# Designing a minibinder for a Geodermatophilaceae universal stress protein

The target is a universal stress protein from Geodermatophilaceae, possibly a single domain of it. The binding site is a β-strand together with the helices and loops around it.

Target sequence: MTDEGKRIAAVEDEEEARGPRVVVGIDYSTGARAALLFALHDAARRGLPVEAIVVYRPPDYWMDFYAVSSYHPEKARAAALHHGQAFVDRVIPDGPQPPPEVRVRAAMGMAADVLIAESHGADLLVVGSRGHGGFASMLLGSVSMQCALHASCPVTVVHSPEAHRERLHRRRDRNDHAGHREQAPAR

Starting minibinder, 65 residues: MKRKEIFRLPAESPDSSVVIELDRYENDDEDDFVIQVYNRNGKGPKTRELIIRLLNKAQKRFERL

Co-folded model of the target and the binder:
Amino acid sequence: MTDEGKRIAAVEDEEEARGPRVVVGIDYSTGARAALLFALHDAARRGLPVEAIVVYRPPDYWMDFYAVSSYHPEKARAAALHHGQAFVDRVIPDGPQPPPEVRVRAAMGMAADVLIAESHGADLLVVGSRGHGGFASMLLGSVSMQCALHASCPVTVVHSPEAHRERLHRRRDRNDHAGHREQAPAR
Amino acid sequence: MKRKEIFRLPAESPDSSVVIELDRYENDDEDDFVIQVYNRNGKGPKTRELIIRLLNKAQKRFERL
Repeated sequence: MTDEGKRIAAVEDEEEARGPRVVVGIDYSTGARAALLFALHDAARRGLPVEAIVVYRPPDYWMDFYAVSSYHPEKARAAALHHGQAFVDRVIPDGPQPPPEVRVRAAMGMAADVLIAESHGADLLVVGSRGHGGFASMLLGSVSMQCALHASCPVTVVHSPEAHRERLHRRRDRNDHAGHREQAPAR
Repeated sequence: MKRKEIFRLPAESPDSSVVIELDRYENDDEDDFVIQVYNRNGKGPKTRELIIRLLNKAQKRFERL
């Protein structure tokens, strides 16, 4: 990519990101499917495209030395984009027909920061409520709370029954193991 | 599956620049919840403090469901 081509590509990306759209966060946590379905239905009703943002993290090098020493940014981005596109392709058939246009993008960073930035100028930001640990009674997790507080557009938070059921199964497994020393089979 | 609005905050005053809605989608064993947070017009002083207060109220009401 030449310098001029790079500038042209950046301008085109900005225009697409800043046009009318519904933005949805996609990660490996549970709940992403429910959030994406909500976004697809909302976007289809409004005649808007969906931008599905796959957030991937930099390596945690102080906890995993080998991950840092072998890190390839371009491979990490390509993998995130590939998995995100596959995820979207599996969900679209269960969504509205005809489906809205969906554009999948991958961005590195902390999930809340990335999603807030990517939602600038959007018509809606959709996120899952939480997918990681904590009380089942918590309405919002840290990512969804930060998005609700800081995004400059409306925010919808979707609480998925699949995420809730998965957490209950994991808690039940630990209780069945008596004493909670470990989660016997990891799944 | 039935969709039901559970609450909208603030309930008493339409003058707030921030609205929080909670909808419940009933199914066989577990309900889905959808929370919407938006500014009516993007105006209003101390919007973040207002959002925090309303989200705390929403959390407490959700815990009673």

All structures here are computed, and it is calculation, not experiment, that decides whether a mutation helps, harms or leaves binding alone. Each mutant is made from the working design, the best so far, and compared with it. Mutations are always in the binder, and three-letter residues are the target's unless assigned to the binder.

## The paired strands and the binder's helix

The binder's third strand pairs with the target through backbone hydrogen bonds to Val155, Val157 and His159, while its helix lies across Ser137 to His150.

The first mutant changes aspartate 32 to asparagine, phenylalanine 33 to alanine and valine 37 to glutamine. The aspartate grazes His159 to Pro161, the phenylalanine rests on His159, and the valine on Ala148. Predicted affinity is far lower, and no reliable pose emerges. Losing a ring and putting a polar group in a nonpolar spot could both contribute.

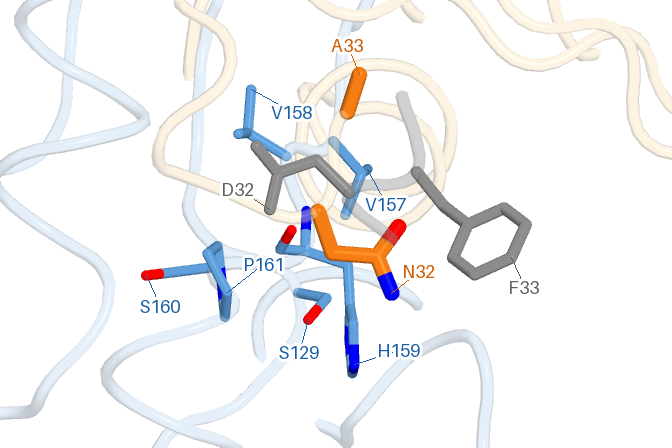
Phenylalanine 33 to alanine and aspartate 32 to asparagine, overlaid on the earlier pose near Val157 to Pro161, with old side chains gray, new ones orange and target residues blue. These views use one predicted model apiece and draw its polar contacts as dashes; the description keeps to bonds found in a majority of the models.

Glutamine 59 to tyrosine replaces a helix residue that hydrogen-bonds to the backbone of Ser137 and Leu139 and touches Met138. This mutant is inferior by the score. The tyrosine meets Phe135 instead and the binder shifts, suggesting that the amide helps hold the helix against this loop.

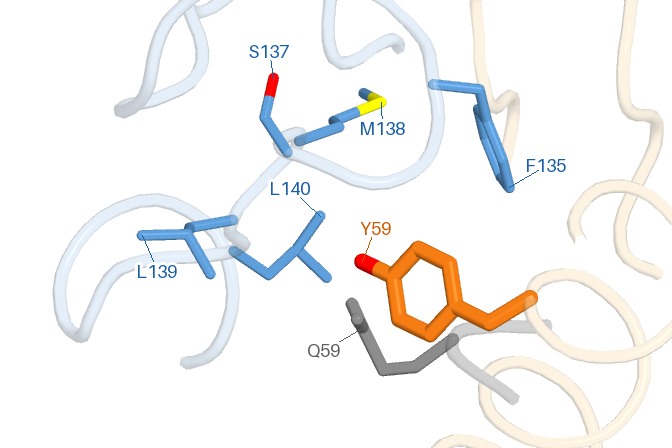
Glutamine 59 to tyrosine, beside Phe135 and Ser137 to Leu140.

Next come glutamate 30 to aspartate, phenylalanine 33 to tyrosine, isoleucine 51 to tyrosine and leucine 55 to valine. The old residues respectively skim Pro161 and Arg165, rest on His159, contact Leu149, and cover Leu140 and Met145. By the model, the mutant is much less likely to bind. It has no dependable pose, perhaps because the resized helix side chains fit the hydrophobic patch poorly.

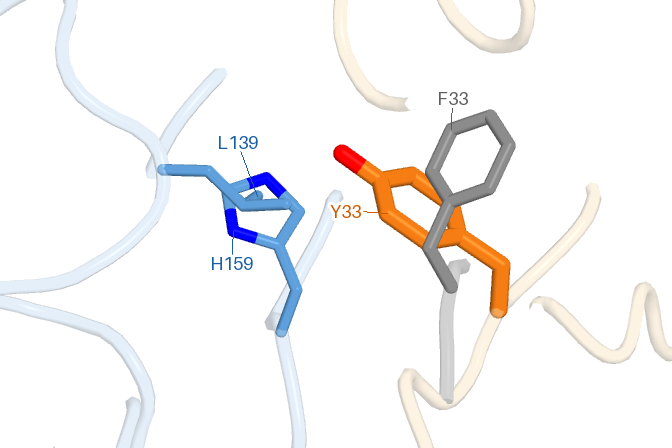
Phenylalanine 33 to tyrosine, near Leu139 and His159.

Another mutant combines phenylalanine 33 to alanine, valine 37 to leucine, isoleucine 52 to leucine and alanine 58 to glycine. The originals meet His159, Ala148, Leu149 and, faintly, Leu139. The set is predicted to diminish binding sharply, leaving the pose uncertain. Glycine may weaken the helix, but no single cause can be isolated.

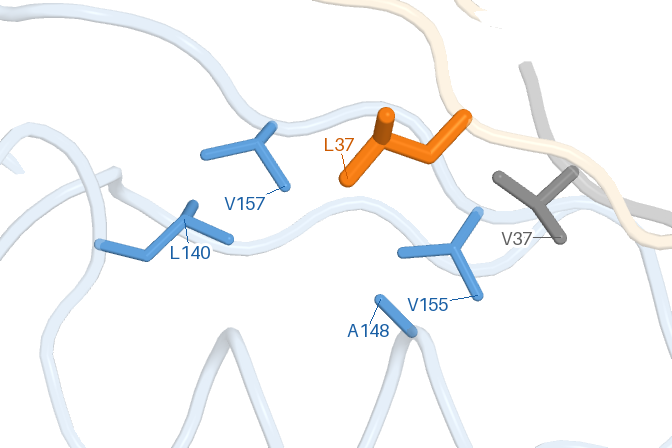
Valine 37 to leucine, among Leu140, Ala148, Val155 and Val157.

## Along the third strand

Glutamate 30 to aspartate, now alone, shortens a side chain that only brushes Pro161 and Arg165. Predicted affinity is essentially unchanged, and the working design stays. The aspartate still brushes Pro161, so this mutation probably does not explain the earlier collapse that included it.

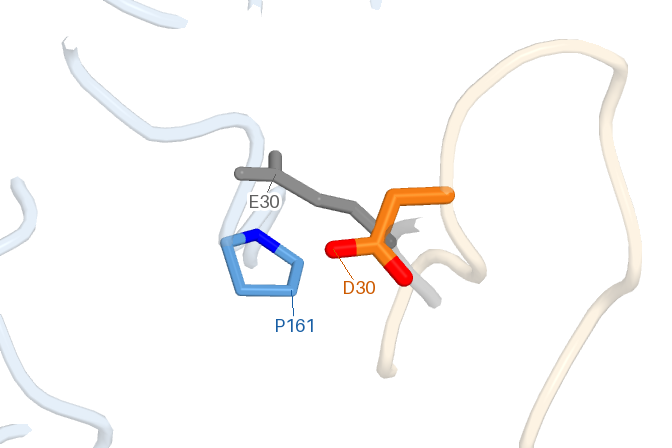
Glutamate 30 to aspartate near Pro161, with the old binder overlaid on the new pose.

Aspartate 32 to tyrosine alters a residue in light contact with His159, Ser160 and Pro161. The mutant is superior by the score and becomes the working design. The ring lies against Val158, Ser160 and Pro161, probably covering a largely nonpolar surface that the short acid leaves exposed.

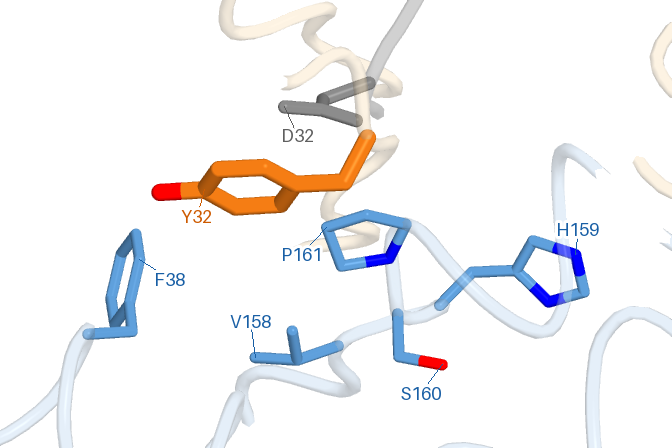
Aspartate 32 to tyrosine, with Phe38 and Val158 to Pro161.

Valine 37 to isoleucine enlarges a residue whose only steady contact at this point is its backbone bond to Val155. The mutation is predicted to boost binding and is kept. Isoleucine preserves that bond and reaches Ala148, apparently adding packing while retaining the β-branched shape that suits a strand.

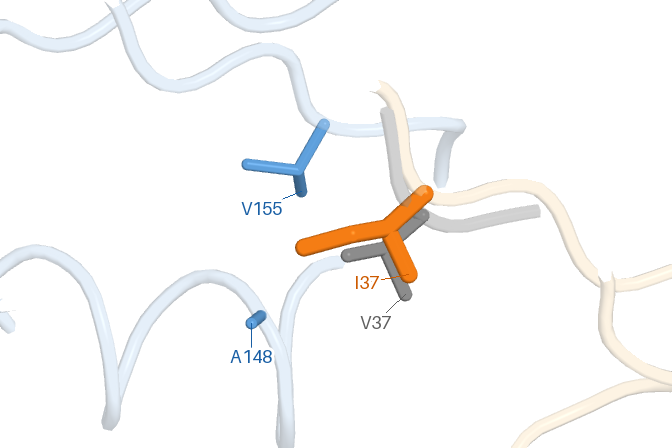
Isoleucine replacing valine 37, beside Ala148 and Val155.

Phenylalanine 33 to proline, isoleucine 35 to valine and lysine 43 to proline arrive together. The phenylalanine now leans on His164, the isoleucine on Leu139 and Val157, and the lysine on His150 and Ala151. Predicted affinity is higher, and all three carry forward. The binder's Pro33 touches both His159 and His164, its Val35 keeps Leu139, and its Pro43 keeps His150. The backbone bonds to Val157 and His159 survive. The prolines may stiffen the binder in a suitable shape, though the credit cannot be divided.

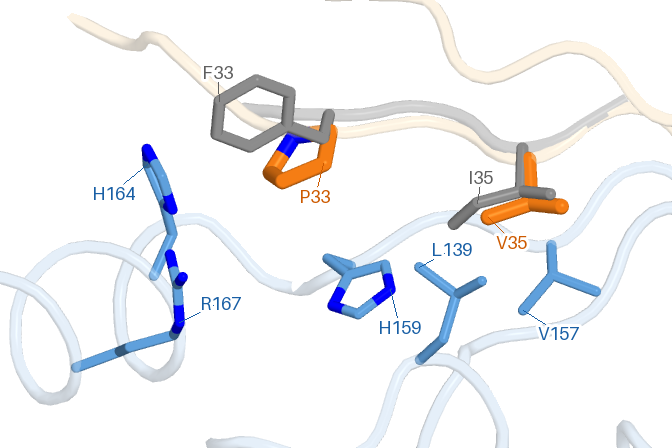
Isoleucine 35 to valine and phenylalanine 33 to proline, near Leu139, Val157, His159 and His164.

## The surfaces flanking the target's strand

Methionine 1 to histidine swaps a residue lying against His41. The model rates this mutant less likely to bind. Histidine finds no stable partner, so the flexible, nonpolar methionine seems better able to reach this target helix.

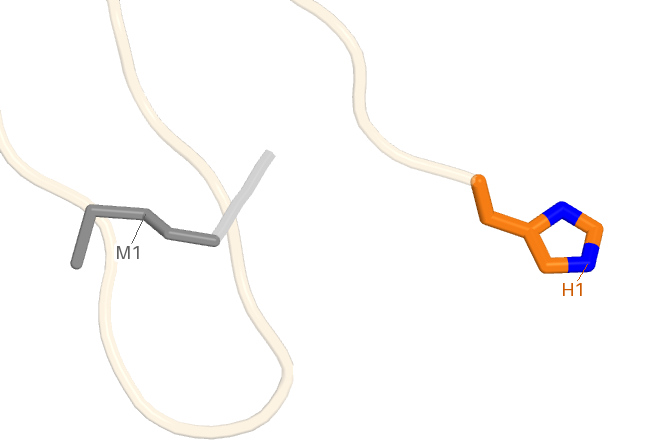
Methionine 1 to histidine, with the old binder overlaid on the new pose and no target residue near enough to draw.

Aspartate 31 to serine, valine 34 to alanine and isoleucine 51 to serine shrink residues that respectively graze His164, contact Phe38 and Val158, and rest on Leu149. The result is far inferior by the score. The binder's Ala34 loses Phe38, its Ser51 scarcely reaches Leu149, and its Ser31 makes only light contacts. Lost hydrophobic packing on both sides of the strand is a plausible cause.

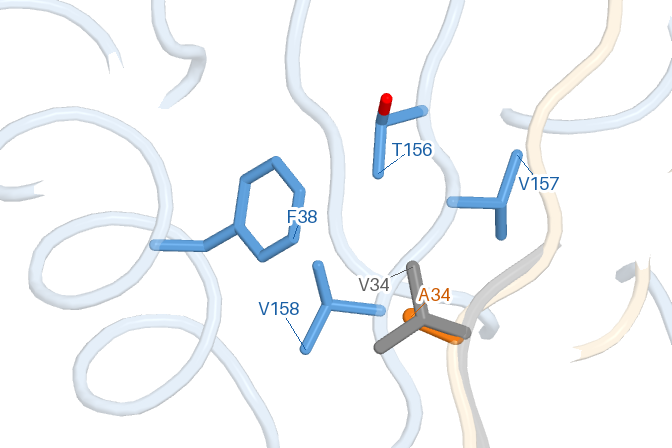
Valine 34 to alanine, with Phe38 and Thr156 to Val158.

Isoleucine 52 to threonine changes another partner of Leu149. The score is about level, and the mutation is not adopted. Threonine makes only slight contact, suggesting that close packing here is dispensable.

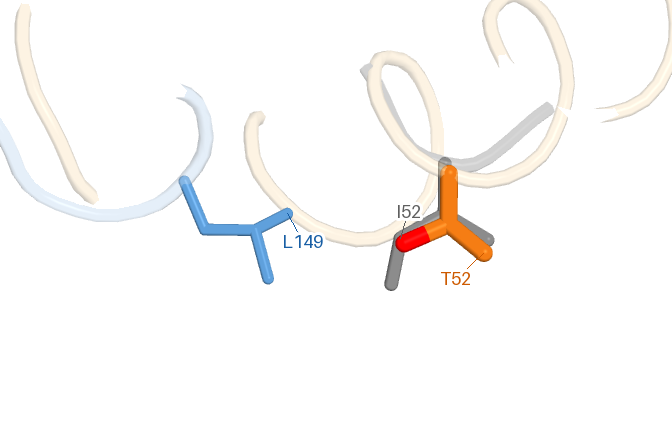
Isoleucine 52 to threonine, next to Leu149.

The next mutant carries glutamate 30 to proline, aspartate 31 to asparagine and glutamine 59 to lysine. The glutamate rests on Pro161, the aspartate skims His164, and the glutamine bonds to the backbone of Ser137 and Leu139. Predicted affinity is lower. The proline has no steady contact, the asparagine grazes Phe135, and the lysine loses both hydrogen bonds. The binder's Pro33 also parts from His159, so two anchors appear to loosen at once.

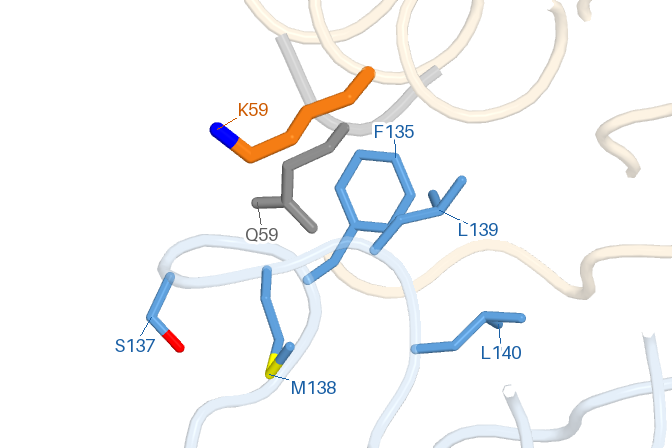
Glutamine 59 to lysine, beside Phe135 and Ser137 to Leu140.

Tyrosine 32 to asparagine, isoleucine 37 to methionine and leucine 65 to phenylalanine replace residues touching Val158 and Pro161, Ala148, and, lightly, Arg167 and Arg171. Together they are predicted to diminish binding. Asparagine gains a bond to the His159 backbone but gives up Val158, methionine packs against Ala148 and Val155, and phenylalanine stays peripheral. Losing the tyrosine ring may outweigh the added contacts.

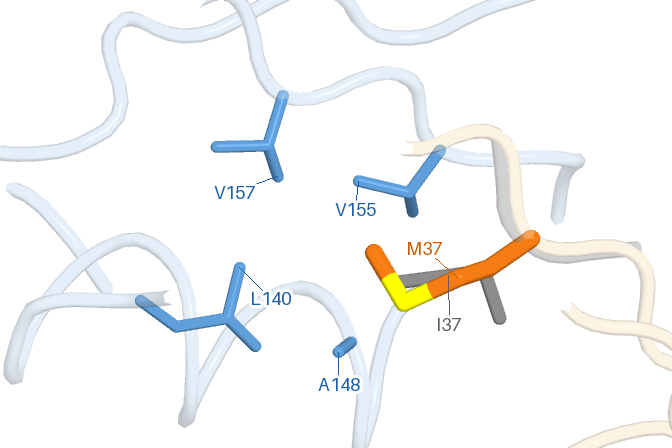
Isoleucine 37 to methionine, among Leu140, Ala148, Val155 and Val157.

## The rim and the histidine–arginine surface

One mutant joins asparagine 27 to isoleucine, tyrosine 38 to threonine, asparagine 39 to glutamine and arginine 61 to glutamate. Of the originals, only the tyrosine has a steady contact, with Pro154. This combination is more likely to bind, by the model, and becomes the working design. The isoleucine settles on His41, the threonine and glutamine skim the Ala151 to Pro154 loop, and the glutamate stays clear. The binder's Met1 also gains Phe38, and its Tyr32 gains Ala34. Wider coverage of that target helix may explain the gain.

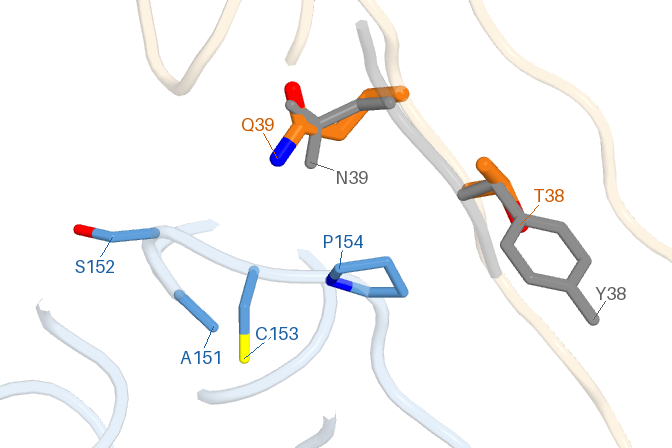
Asparagine 39 to glutamine and tyrosine 38 to threonine, along Ala151 to Pro154.

Tyrosine 25 to phenylalanine, aspartate 31 to valine, arginine 48 to histidine and phenylalanine 62 to valine follow. The tyrosine contacts Phe38, the aspartate brushes Pro161 and His164, and the arginine lies on Leu149 and His150. The phenylalanine spans Ser137 to Leu139, His159 and Arg167. By the score, the mutant is inferior. The binder's Phe25 adds His41, its Val31 packs against His164, and its His48 bonds to the Leu149 backbone but loses His150. Its Val62 only grazes Leu139 and Arg167, making the loss of the broad ring a likely, though untested, cause.

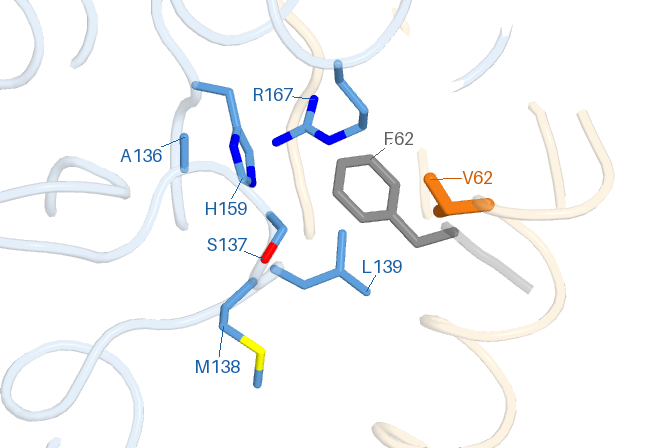
Phenylalanine 62 to valine, with Ala136 to Leu139, His159 and Arg167.

Leucine 65 to methionine changes the terminal residue, whose backbone bonds to Arg167. Predicted binding holds roughly steady, and leucine stays. Methionine adds a bond to Arg171, but both bonds use the binder's backbone, which may be why the side chain matters little.

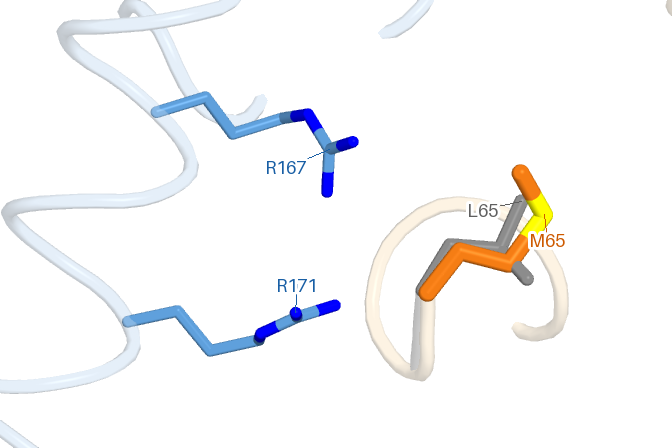
Leucine 65 to methionine, near Arg167 and Arg171.

Proline 33 to serine removes a ring that lies against His159 and His164. Predicted affinity falls. Serine keeps its His159 contacts and trades packing against His164 for a hydrogen bond, which apparently does not replace proline's nonpolar surface or rigidity.

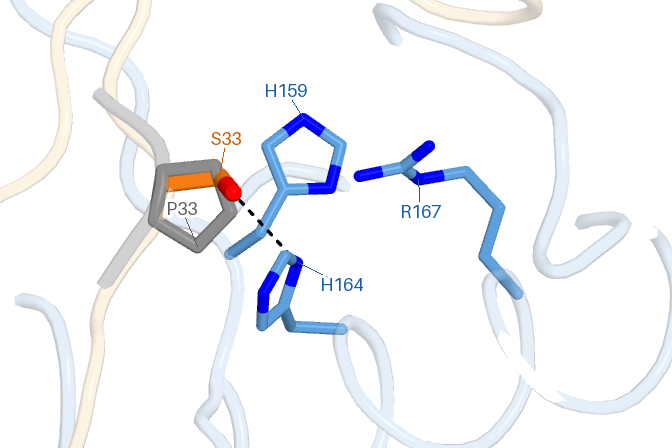
Proline 33 to serine, with His159, His164 and Arg167.

## What the target wants

The best design overall is the working design reached with the mutations at positions 27, 38, 39 and 61. It is far superior to the start by the score, and its interface is modelled with confidence.

Final sequence: MKRKEIFRLPAESPDSSVVIELDRYEIDDEDYPVVQITQRNGPGPKTRELIIRLLNKAQKEFERL

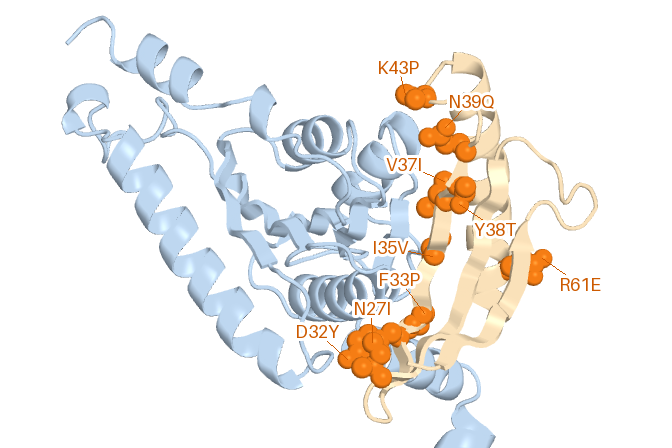
The final complex, with the target pale blue, the binder pale orange and side chains that differ from the start shown as orange spheres.

The predictions favor a binder strand whose positions 33, 35 and 37 pair with His159, Val157 and Val155. The preferred side chains are tyrosine at 32 beside Pro161, proline at 33, valine at 34 and 35, and isoleucine at 37, with the clearest evidence at 32, 33 and 37. The target helix bearing Phe38 and His41 appears to suit nonpolar cover from the binder's Met1, Tyr25 and Ile27.

On the binder's helix, the models favor glutamine at 59 for hydrogen bonds to the target's loop backbone. Less directly, they support aliphatic residues at 51 and 55 over Leu149, Leu140 and Met145, and a broad aromatic ring at 62. Binder positions 30, 52 and 65 tolerate the modest single changes tried.

The predictions argue against histidine at 1, serine at 33 and tyrosine at 59, and against shrinking several hydrophobic contact residues at once. An added hydrogen bond is not necessarily worth the packing it displaces.